# Reading a minibinder interface on SixA

The target was SixA, a phosphohistidine phosphatase from Pseudomonadota, and the starting design was a helical minibinder of 71 residues. All structures, and all verdicts on binding, came from computation rather than experiment.

Target sequence: MPDTQLVKNVILWRHADAELCAPGQTDMARPLTAKGLKQSRAMAQWLQQYLPKNTVVLVSPALRALQTAEALNGKVIIEDVFQPDTRLTEVLAYLHQHTAENVLIVGHQPWLGELVAALLCLGDTPAVSVKKGAVWWLRLRQQGGSTYQLFSVQTPQLLD

Starting design: QFDPEAYAKILMEEFDDLLDDDKDEEAFRKLLQVAIDAYEETGDEEEFIRIALQILAAYSNDPDAFRRLLQ

Backbone model:
Amino acid sequence: MPDTQLVKNVILWRHADAELCAPGQTDMARPLTAKGLKQSRAMAQWLQQYLPKNTVVLVSPALRALQTAEALNGKVIIEDVFQPDTRLTEVLAYLHQHTAENVLIVGHQPWLGELVAALLCLGDTPAVSVKKGAVWWLRLRQQGGSTYQLFSVQTPQLLD
Amino acid sequence: QFDPEAYAKILMEEFDDLLDDDKDEEAFRKLLQVAIDAYEETGDEEEFIRIALQILAAYSNDPDAFRRLLQ
């Protein structure tokens, strides 16, 4: 194994607006609100215009993340490592071993914001504030070889 | 002659009331520095301005105020 290939495009999508936990309901079972469904559809339309053809879509097992990703109308891979309570180190380890050129990850705060900060090398910085439904698109820099830059940020709010 | 550091400073000054707290301000400043570093590699003014405004929009909680500033 002579080298480790870094993912070129790491596209991070926080699940859209979700219902509060009902009595007796687990956090994993919280569904999207009507607002969240509209947010997901708007963001999916934008993503579909710009996603690279070979993007692998990786989704948290939480219902709200699955419902968000459903708006893409494509194949998804559910990965337990992206569950709400995961740790940044586990997500980073997963990404360092992943072989796809481009990934879209549907996940959760705070670890999504921590991942943005880590990949952009922000140092001892608070986790980046990733709003519900927002996409933070990171792209591997051509110079430097192993660091990312911010390619795009989109929110449901900007799309109307 | 485009000066991305000057542009970032104007954004920080004009949009101070759109940022909710000191931690958001620190993250916003560092994200703008990432955009400045990228500009230093590419020279792409349009890309830098787009990214800077997208970062600001991501941190704003008032979409009407943000739209007014875009003019």

Binder helix 2 lay against target L120, L122 and W136 and reached R141. Helix 3 ran along the target strand containing L150 to V153, and helix 4 met target Q157, L158 and D160. Throughout, residues numbered above 100 belong to the target and all others to the binder. Each mutant was built from and compared with the reference, the best design up to that point.

## 1. E41N/I55W

Binder E41 formed a salt bridge with target R141, and I55 rested against target L150. The mutant ranked far worse and had no reliable pose. Asparagine lacks glutamate's charge and reach, while tryptophan may have been too bulky beside L150; either could explain the loss.

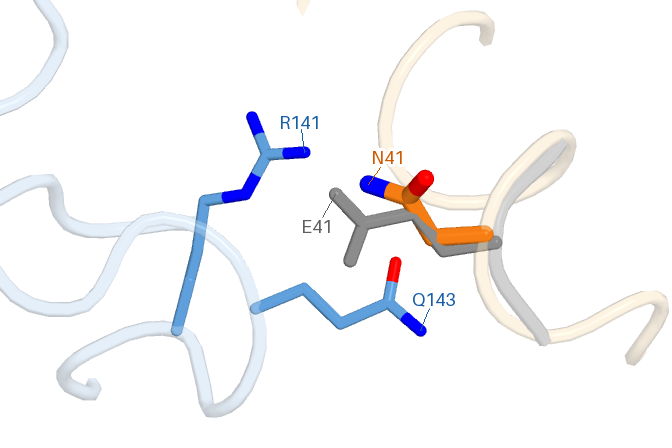
E41N, laid onto the earlier pose near target R141 and Q143, with the old side chain gray, the new one orange and target residues blue. Throughout, dashed lines are the polar contacts of just the one model drawn; the description keeps to bonds found in a majority of the models.

## 2. R50S/Q54M

R50 hydrogen-bonded to the backbone of target F151, while Q54 bonded to S152 and the V153 backbone and leaned on V153. The modelled interaction became much weaker, with no dependable placement. Serine is short and methionine bonds poorly, so the pair probably gave up the polar hold on this strand.

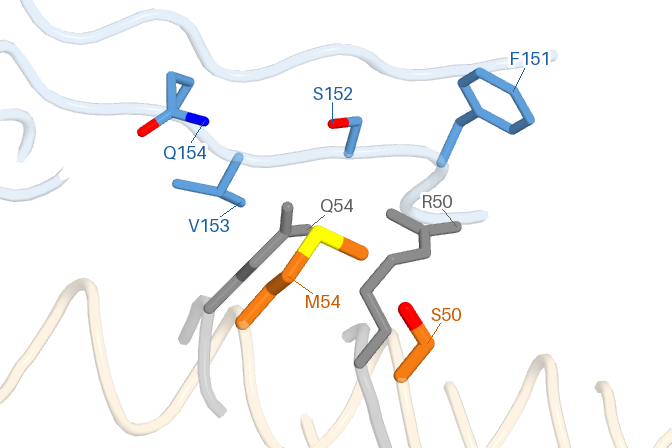
Q54M and R50S with target F151, S152, V153 and Q154.

## 3. K30L/E41Q

K30 lay against target L122 and hydrogen-bonded to its backbone and to T125; E41 paired with R141. These edits were predicted to impair binding severely, and the pose became uncertain. Both removed a charge, and leucine cannot replace lysine's hydrogen bonds, which plausibly loosened helix 2 in two places.

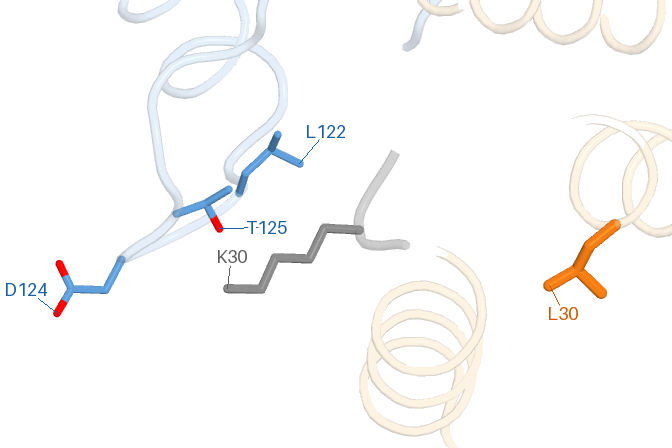
K30L, laid onto the earlier pose near target L122, D124 and T125.

## 4. A27Q/A58S

A27 only grazed target T125 and P126, and the backbone of A58 bonded to K131. The mutant outperformed the start in silico and became the reference, carrying both edits forward.

Q27 packed against target T125 and V128 and bonded to the backbone of A127 and S129, while S58 kept the K131 bond. Elsewhere E41 gained contact with Q143, and Y59 lost S129 and W136. Glutamine's long, polar side chain suits exposed loop backbone and was the likelier contributor, though it was not tested alone.

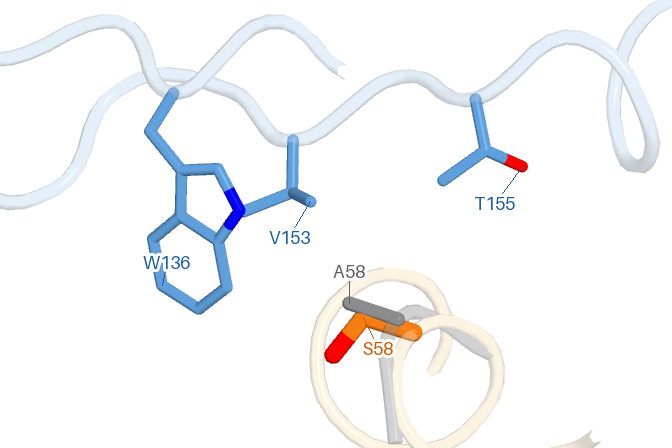
A58S with target W136, V153 and T155.

## 5. E41H/I55L/S58K/Y59V

E41 contacted target R141 and Q143, I55 met L150, S58 bonded to K131, and Y59 only brushed K131. The combination ranked far below the reference and could not be placed with confidence. Losing the salt bridge and putting a lysine near K131 were both plausible causes, but four simultaneous edits could not be disentangled.

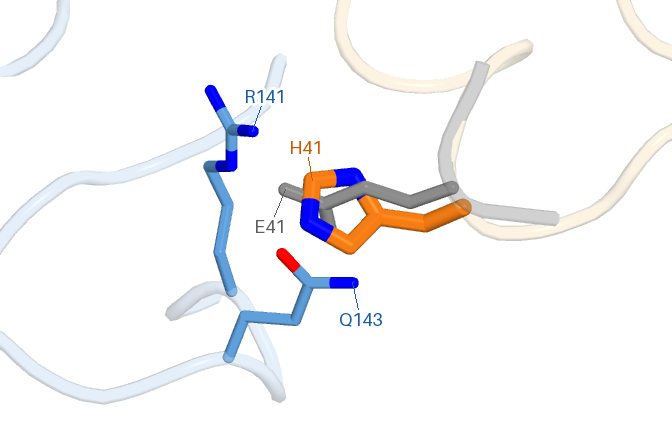
E41H, laid onto the earlier pose near target R141 and Q143.

## 6. L31P/S58Q

L31 sat against target L122 and W136, and S58 made its backbone bond to K131. Predicted binding fell sharply, leaving no trustworthy pose. Proline tends to break helices and may have disrupted this hydrophobic contact, while glutamine may have crowded position 58.

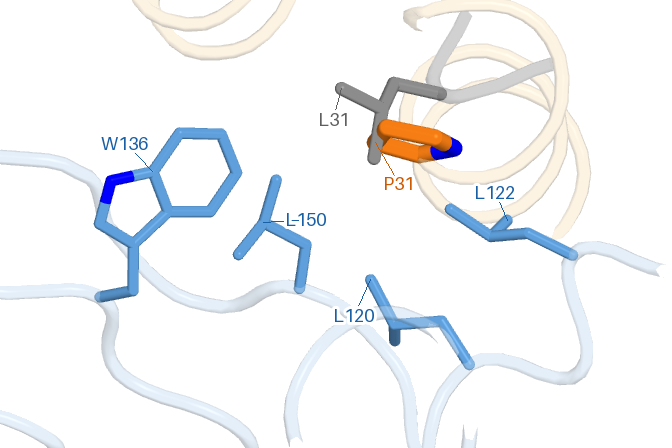
L31P, laid onto the earlier pose near target L120, L122, W136 and L150.

## 7. A38T/R67K

A38 lay against target Q149, and R67 had no persistent target contact in the current reference. The modelled interaction grew stronger, and both edits entered the new reference.

T38 still met Q149. K67 formed a salt bridge with target D160, bonded to the backbone of Q157 and D160, and rested on L158. L70 also reached L158, while N61 lost a bond to K131. Lysine seemed well suited to the target's acidic tail, although a contribution from threonine could not be excluded.

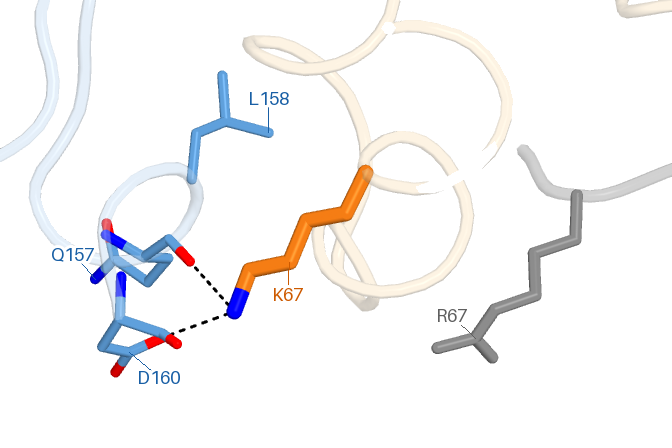
R67K with target Q157, L158 and D160, the old binder laid onto the new pose.

## 8. E41Q/R50N

E41 paired with target R141 and both touched Q143 and bonded to its backbone; R50 bonded to the F151 backbone. The mutant underperformed in silico. Q41 retained only a hydrogen bond to R141, and N50 made no lasting contact. T38 gained a bond to R141, while L70 left L158. A neutral amide probably held arginine less well, and asparagine appeared too short to reach the strand.

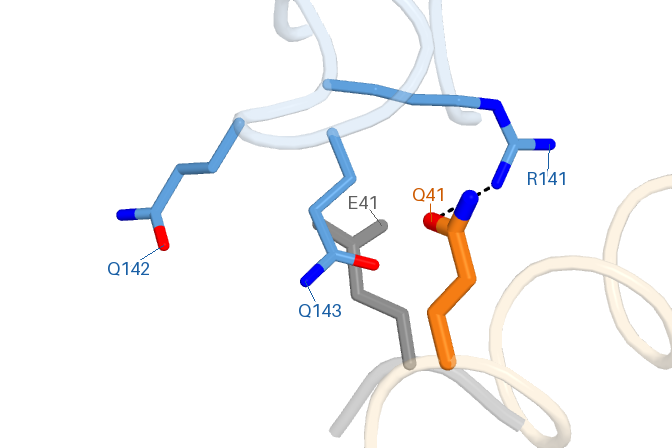
E41Q with target R141, Q142 and Q143.

## 9. I51T/S58A

I51 packed against target L150, F151 and S152, and S58 bonded to K131. This pair was predicted to impair binding. T51 kept only L150, and A58 merely skimmed K131, W136 and V153, although Y59 regained W136. The smaller, more polar threonine probably covered the strand less well, but the two effects were not separated.

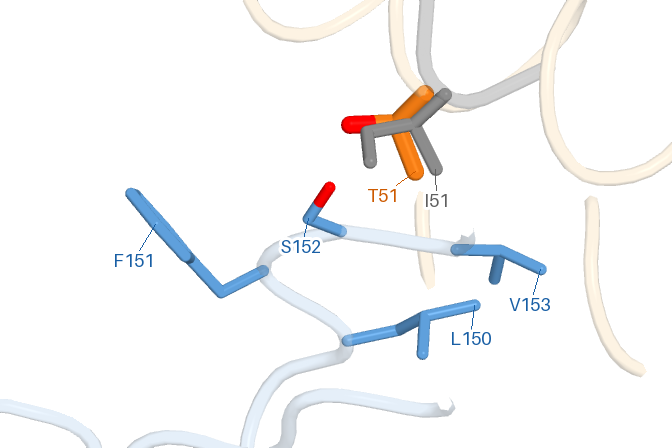
I51T with target L150, F151, S152 and V153.

## 10. L31Y/E41D

L31 contacted target L122 and W136, while E41 engaged R141 and Q143. The mutant ranked much worse, and no convincing pose emerged. Tyrosine may not have fitted the space leucine filled, and aspartate, though still negative, may have fallen short of R141.

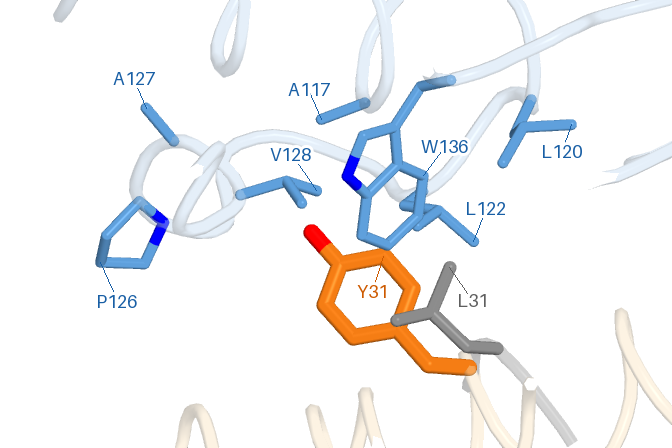
L31Y with target residues including L120, L122, V128 and W136.

## 11. Q27R/L31N/P63A/F66W

Q27 lay on target T125 and V128 and bonded to the A127 backbone. L31 met L122 and W136, P63 met Q157, and F66 had no consistent partner. The modelled interaction weakened greatly, and the binder's placement was unresolved. Polar asparagine at a hydrophobic contact was one likely problem, though the other edits could have contributed.

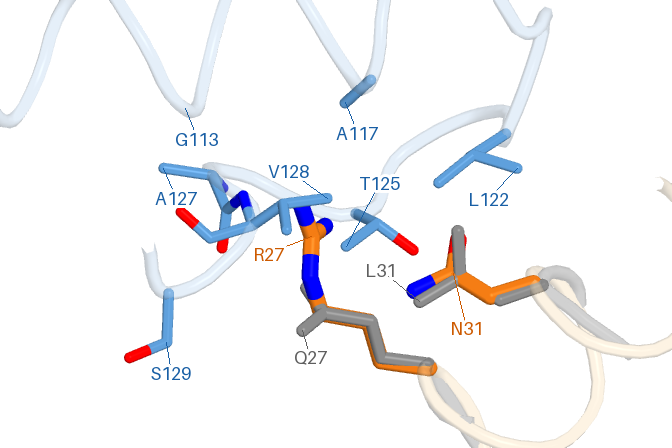
Q27R and L31N, laid onto the earlier pose near target residues including L122, T125, A127 and V128.

## 12. L31I/Y59T

L31 rested on target L122 and W136, and Y59 made only glancing contact with K131. The mutant underperformed by a wide margin in silico. I31 kept W136 but exchanged L122 for V128, and T59 had no stable contact. K30 also lost L122, while D64 gained a bond to Q157. Isoleucine branches closer to the backbone than leucine, so shape may have mattered here, as might the loss of the ring at 59.

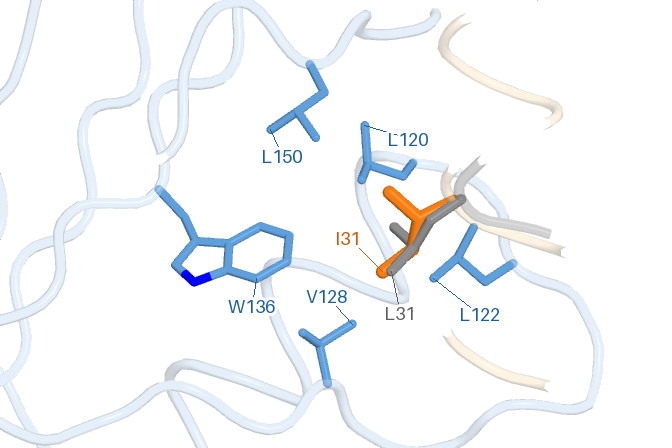
L31I with target L120, L122, V128, W136 and L150.

## 13. Q54N/S58W

Q54 lay against target V153 and bonded to its backbone, and S58 bonded to K131. A large drop in binding was predicted, with no credible pose. The shortened amide may have missed the strand, and tryptophan probably needed more room than position 58 offered.

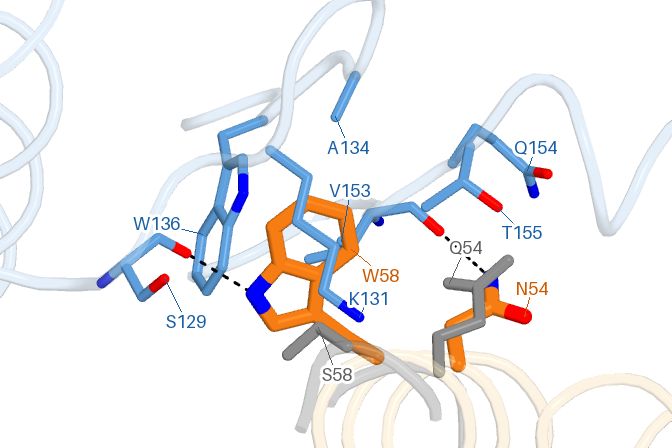
S58W and Q54N with target residues including K131, W136, V153 and T155.

## 14. S58D/L70V

S58 held target K131 through its backbone, and L70 touched L158. The mutant ranked far lower and lacked a well-defined pose. Aspartate might seem a natural partner for K131, but its charge may have been awkwardly buried near W136 and V153. Valine also offered less reach toward L158.

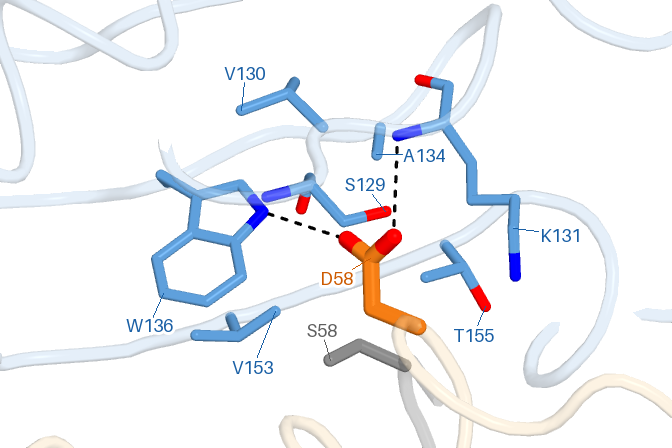
S58D with target residues including K131, W136, V153 and T155.

## 15. L31H/E41D

L31 packed against target L122 and W136, and E41 held R141 and Q143. The edits were predicted to impair binding greatly, and the pose was again unreliable. Histidine's polar ring was probably a poor substitute for leucine, but aspartate, shared with mutant 10, could have contributed to both results.

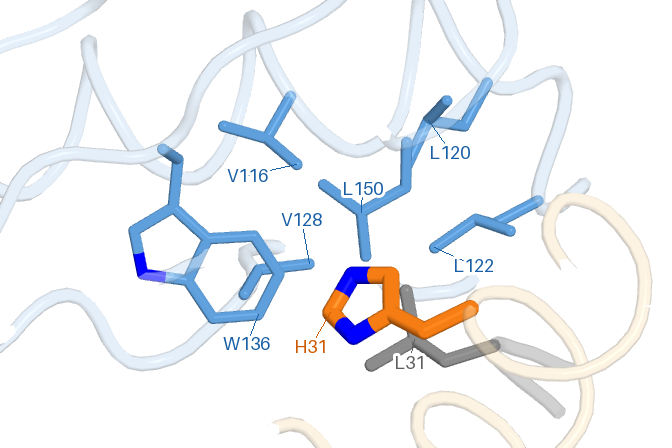
L31H, laid onto the earlier pose near target residues including L120, L122 and W136.

## 16. E47W/Q54M/A57P/S58A

E47 grazed target F151, Q54 engaged V153, A57 touched L158, and S58 bonded to K131. The modelled interaction was far weaker, with no settled placement. Proline may have distorted helix 3, and methionine could not reproduce glutamine's hydrogen bonding.

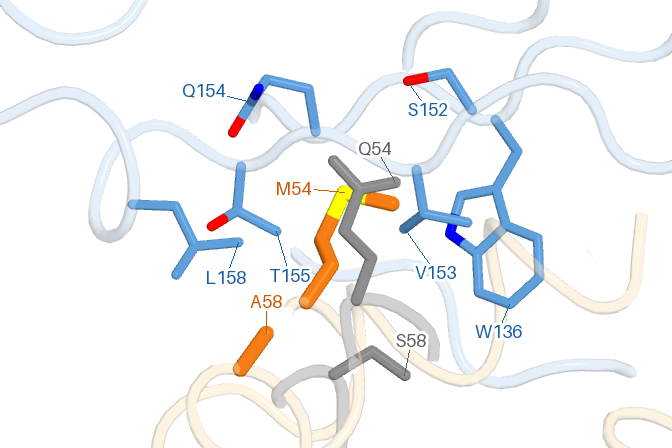
Q54M and S58A, laid onto the earlier pose near target residues including W136, S152, V153 and L158.

## 17. A57G/Y59F/P63V/L70M

A57 and L70 both contacted target L158, Y59 brushed K131, and P63 lay against Q157. The set was predicted to improve binding, and all four edits passed into the new reference.

F59 packed against target W136, and V63 kept Q157. G57 hardly reached L158 and M70 had no regular contact, but F66 now met L158; V34 lost L120. Dropping tyrosine's hydroxyl may have let the ring settle against tryptophan, although no single edit could be credited.

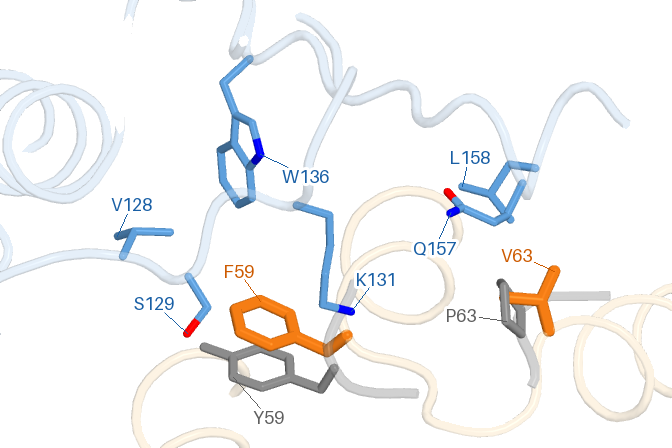
Y59F and P63V with target residues including K131, W136, Q157 and L158.

## 18. A35V/S58A

A35 had no sustained target contact, and S58 made its backbone bond to K131. The mutant ranked about level with the reference, which was kept. V35 stayed out of contact, and A58 preserved the bond. V34 regained L120, S60 bonded to K131, and I51 exchanged S152 for F151. The serine hydroxyl thus seemed dispensable, pointing toward A27Q as the gain in mutant 4 and I51T as the loss in mutant 9.

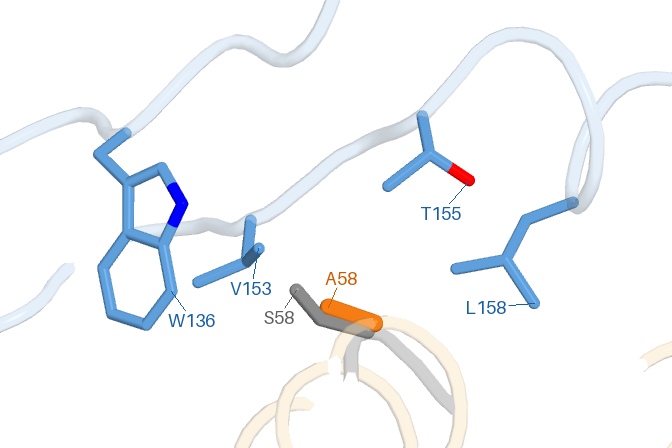
S58A with target W136, V153, T155 and L158.

## 19. E41W/S58R

E41 paired with target R141 and touched Q143, while S58 bonded to K131. In silico, the mutant underperformed heavily. W41 lay against R141 without a salt bridge. R58 hydrogen-bonded to S129 and pressed against S129, K131 and W136, bringing its positive charge close to that of K131. Repulsion and the lost ion pair probably outweighed the added contacts.

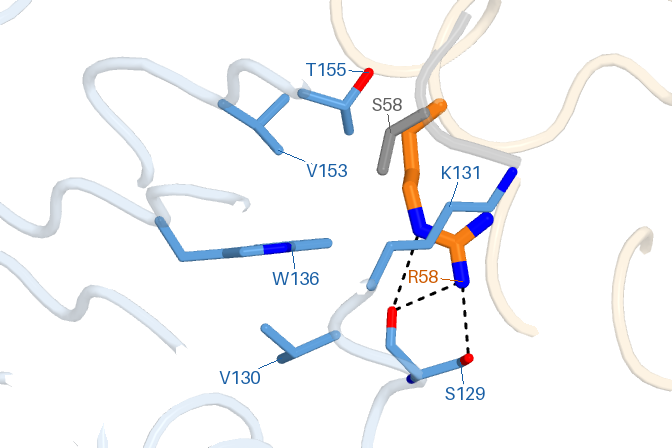
S58R with target residues including S129, K131 and W136.

## What the predictions favored on SixA

The best design was mutant 17, which ranked far above the start and had a confidently predicted interface. It carried A27Q/A38T/A57G/A58S/Y59F/P63V/R67K/L70M.

Final design: QFDPEAYAKILMEEFDDLLDDDKDEEQFRKLLQVAIDTYEETGDEEEFIRIALQILGSFSNDVDAFKRLMQ

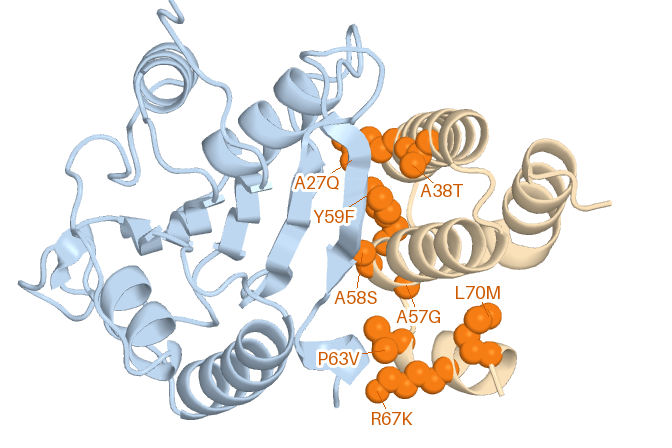
The final complex, with the target pale blue, the binder pale orange and side chains that differ from the start as orange spheres.

Because edits always came in groups, these preferences were inferences. On helix 2, the predictions favored glutamine at 27 to bond with the target loop at A127 and S129, lysine at 30 beside L122, D124 and T125, leucine at 31 against L122 and W136, and glutamate at 41 for R141. Every mutant that replaced L31 or E41 ranked worse, even with close relatives.

On helix 3, they favored long hydrogen-bonding side chains, R50 and Q54, along the target strand, with isoleucines at 51 and 55 covering L150. Position 58 suited serine or alanine, leaving the backbone to bond with K131, and phenylalanine at 59 suited W136. On helix 4, V63 and F66 supplied nonpolar contact with target Q157 and L158, and K67 bonded to the tail's backbone.

The changes to avoid, according to the predictions, were bulk or charge at 58, proline within helices 2 and 3, polar or reshaped side chains at 31, and shortening or neutralizing the residues that reached the target's strand and R141.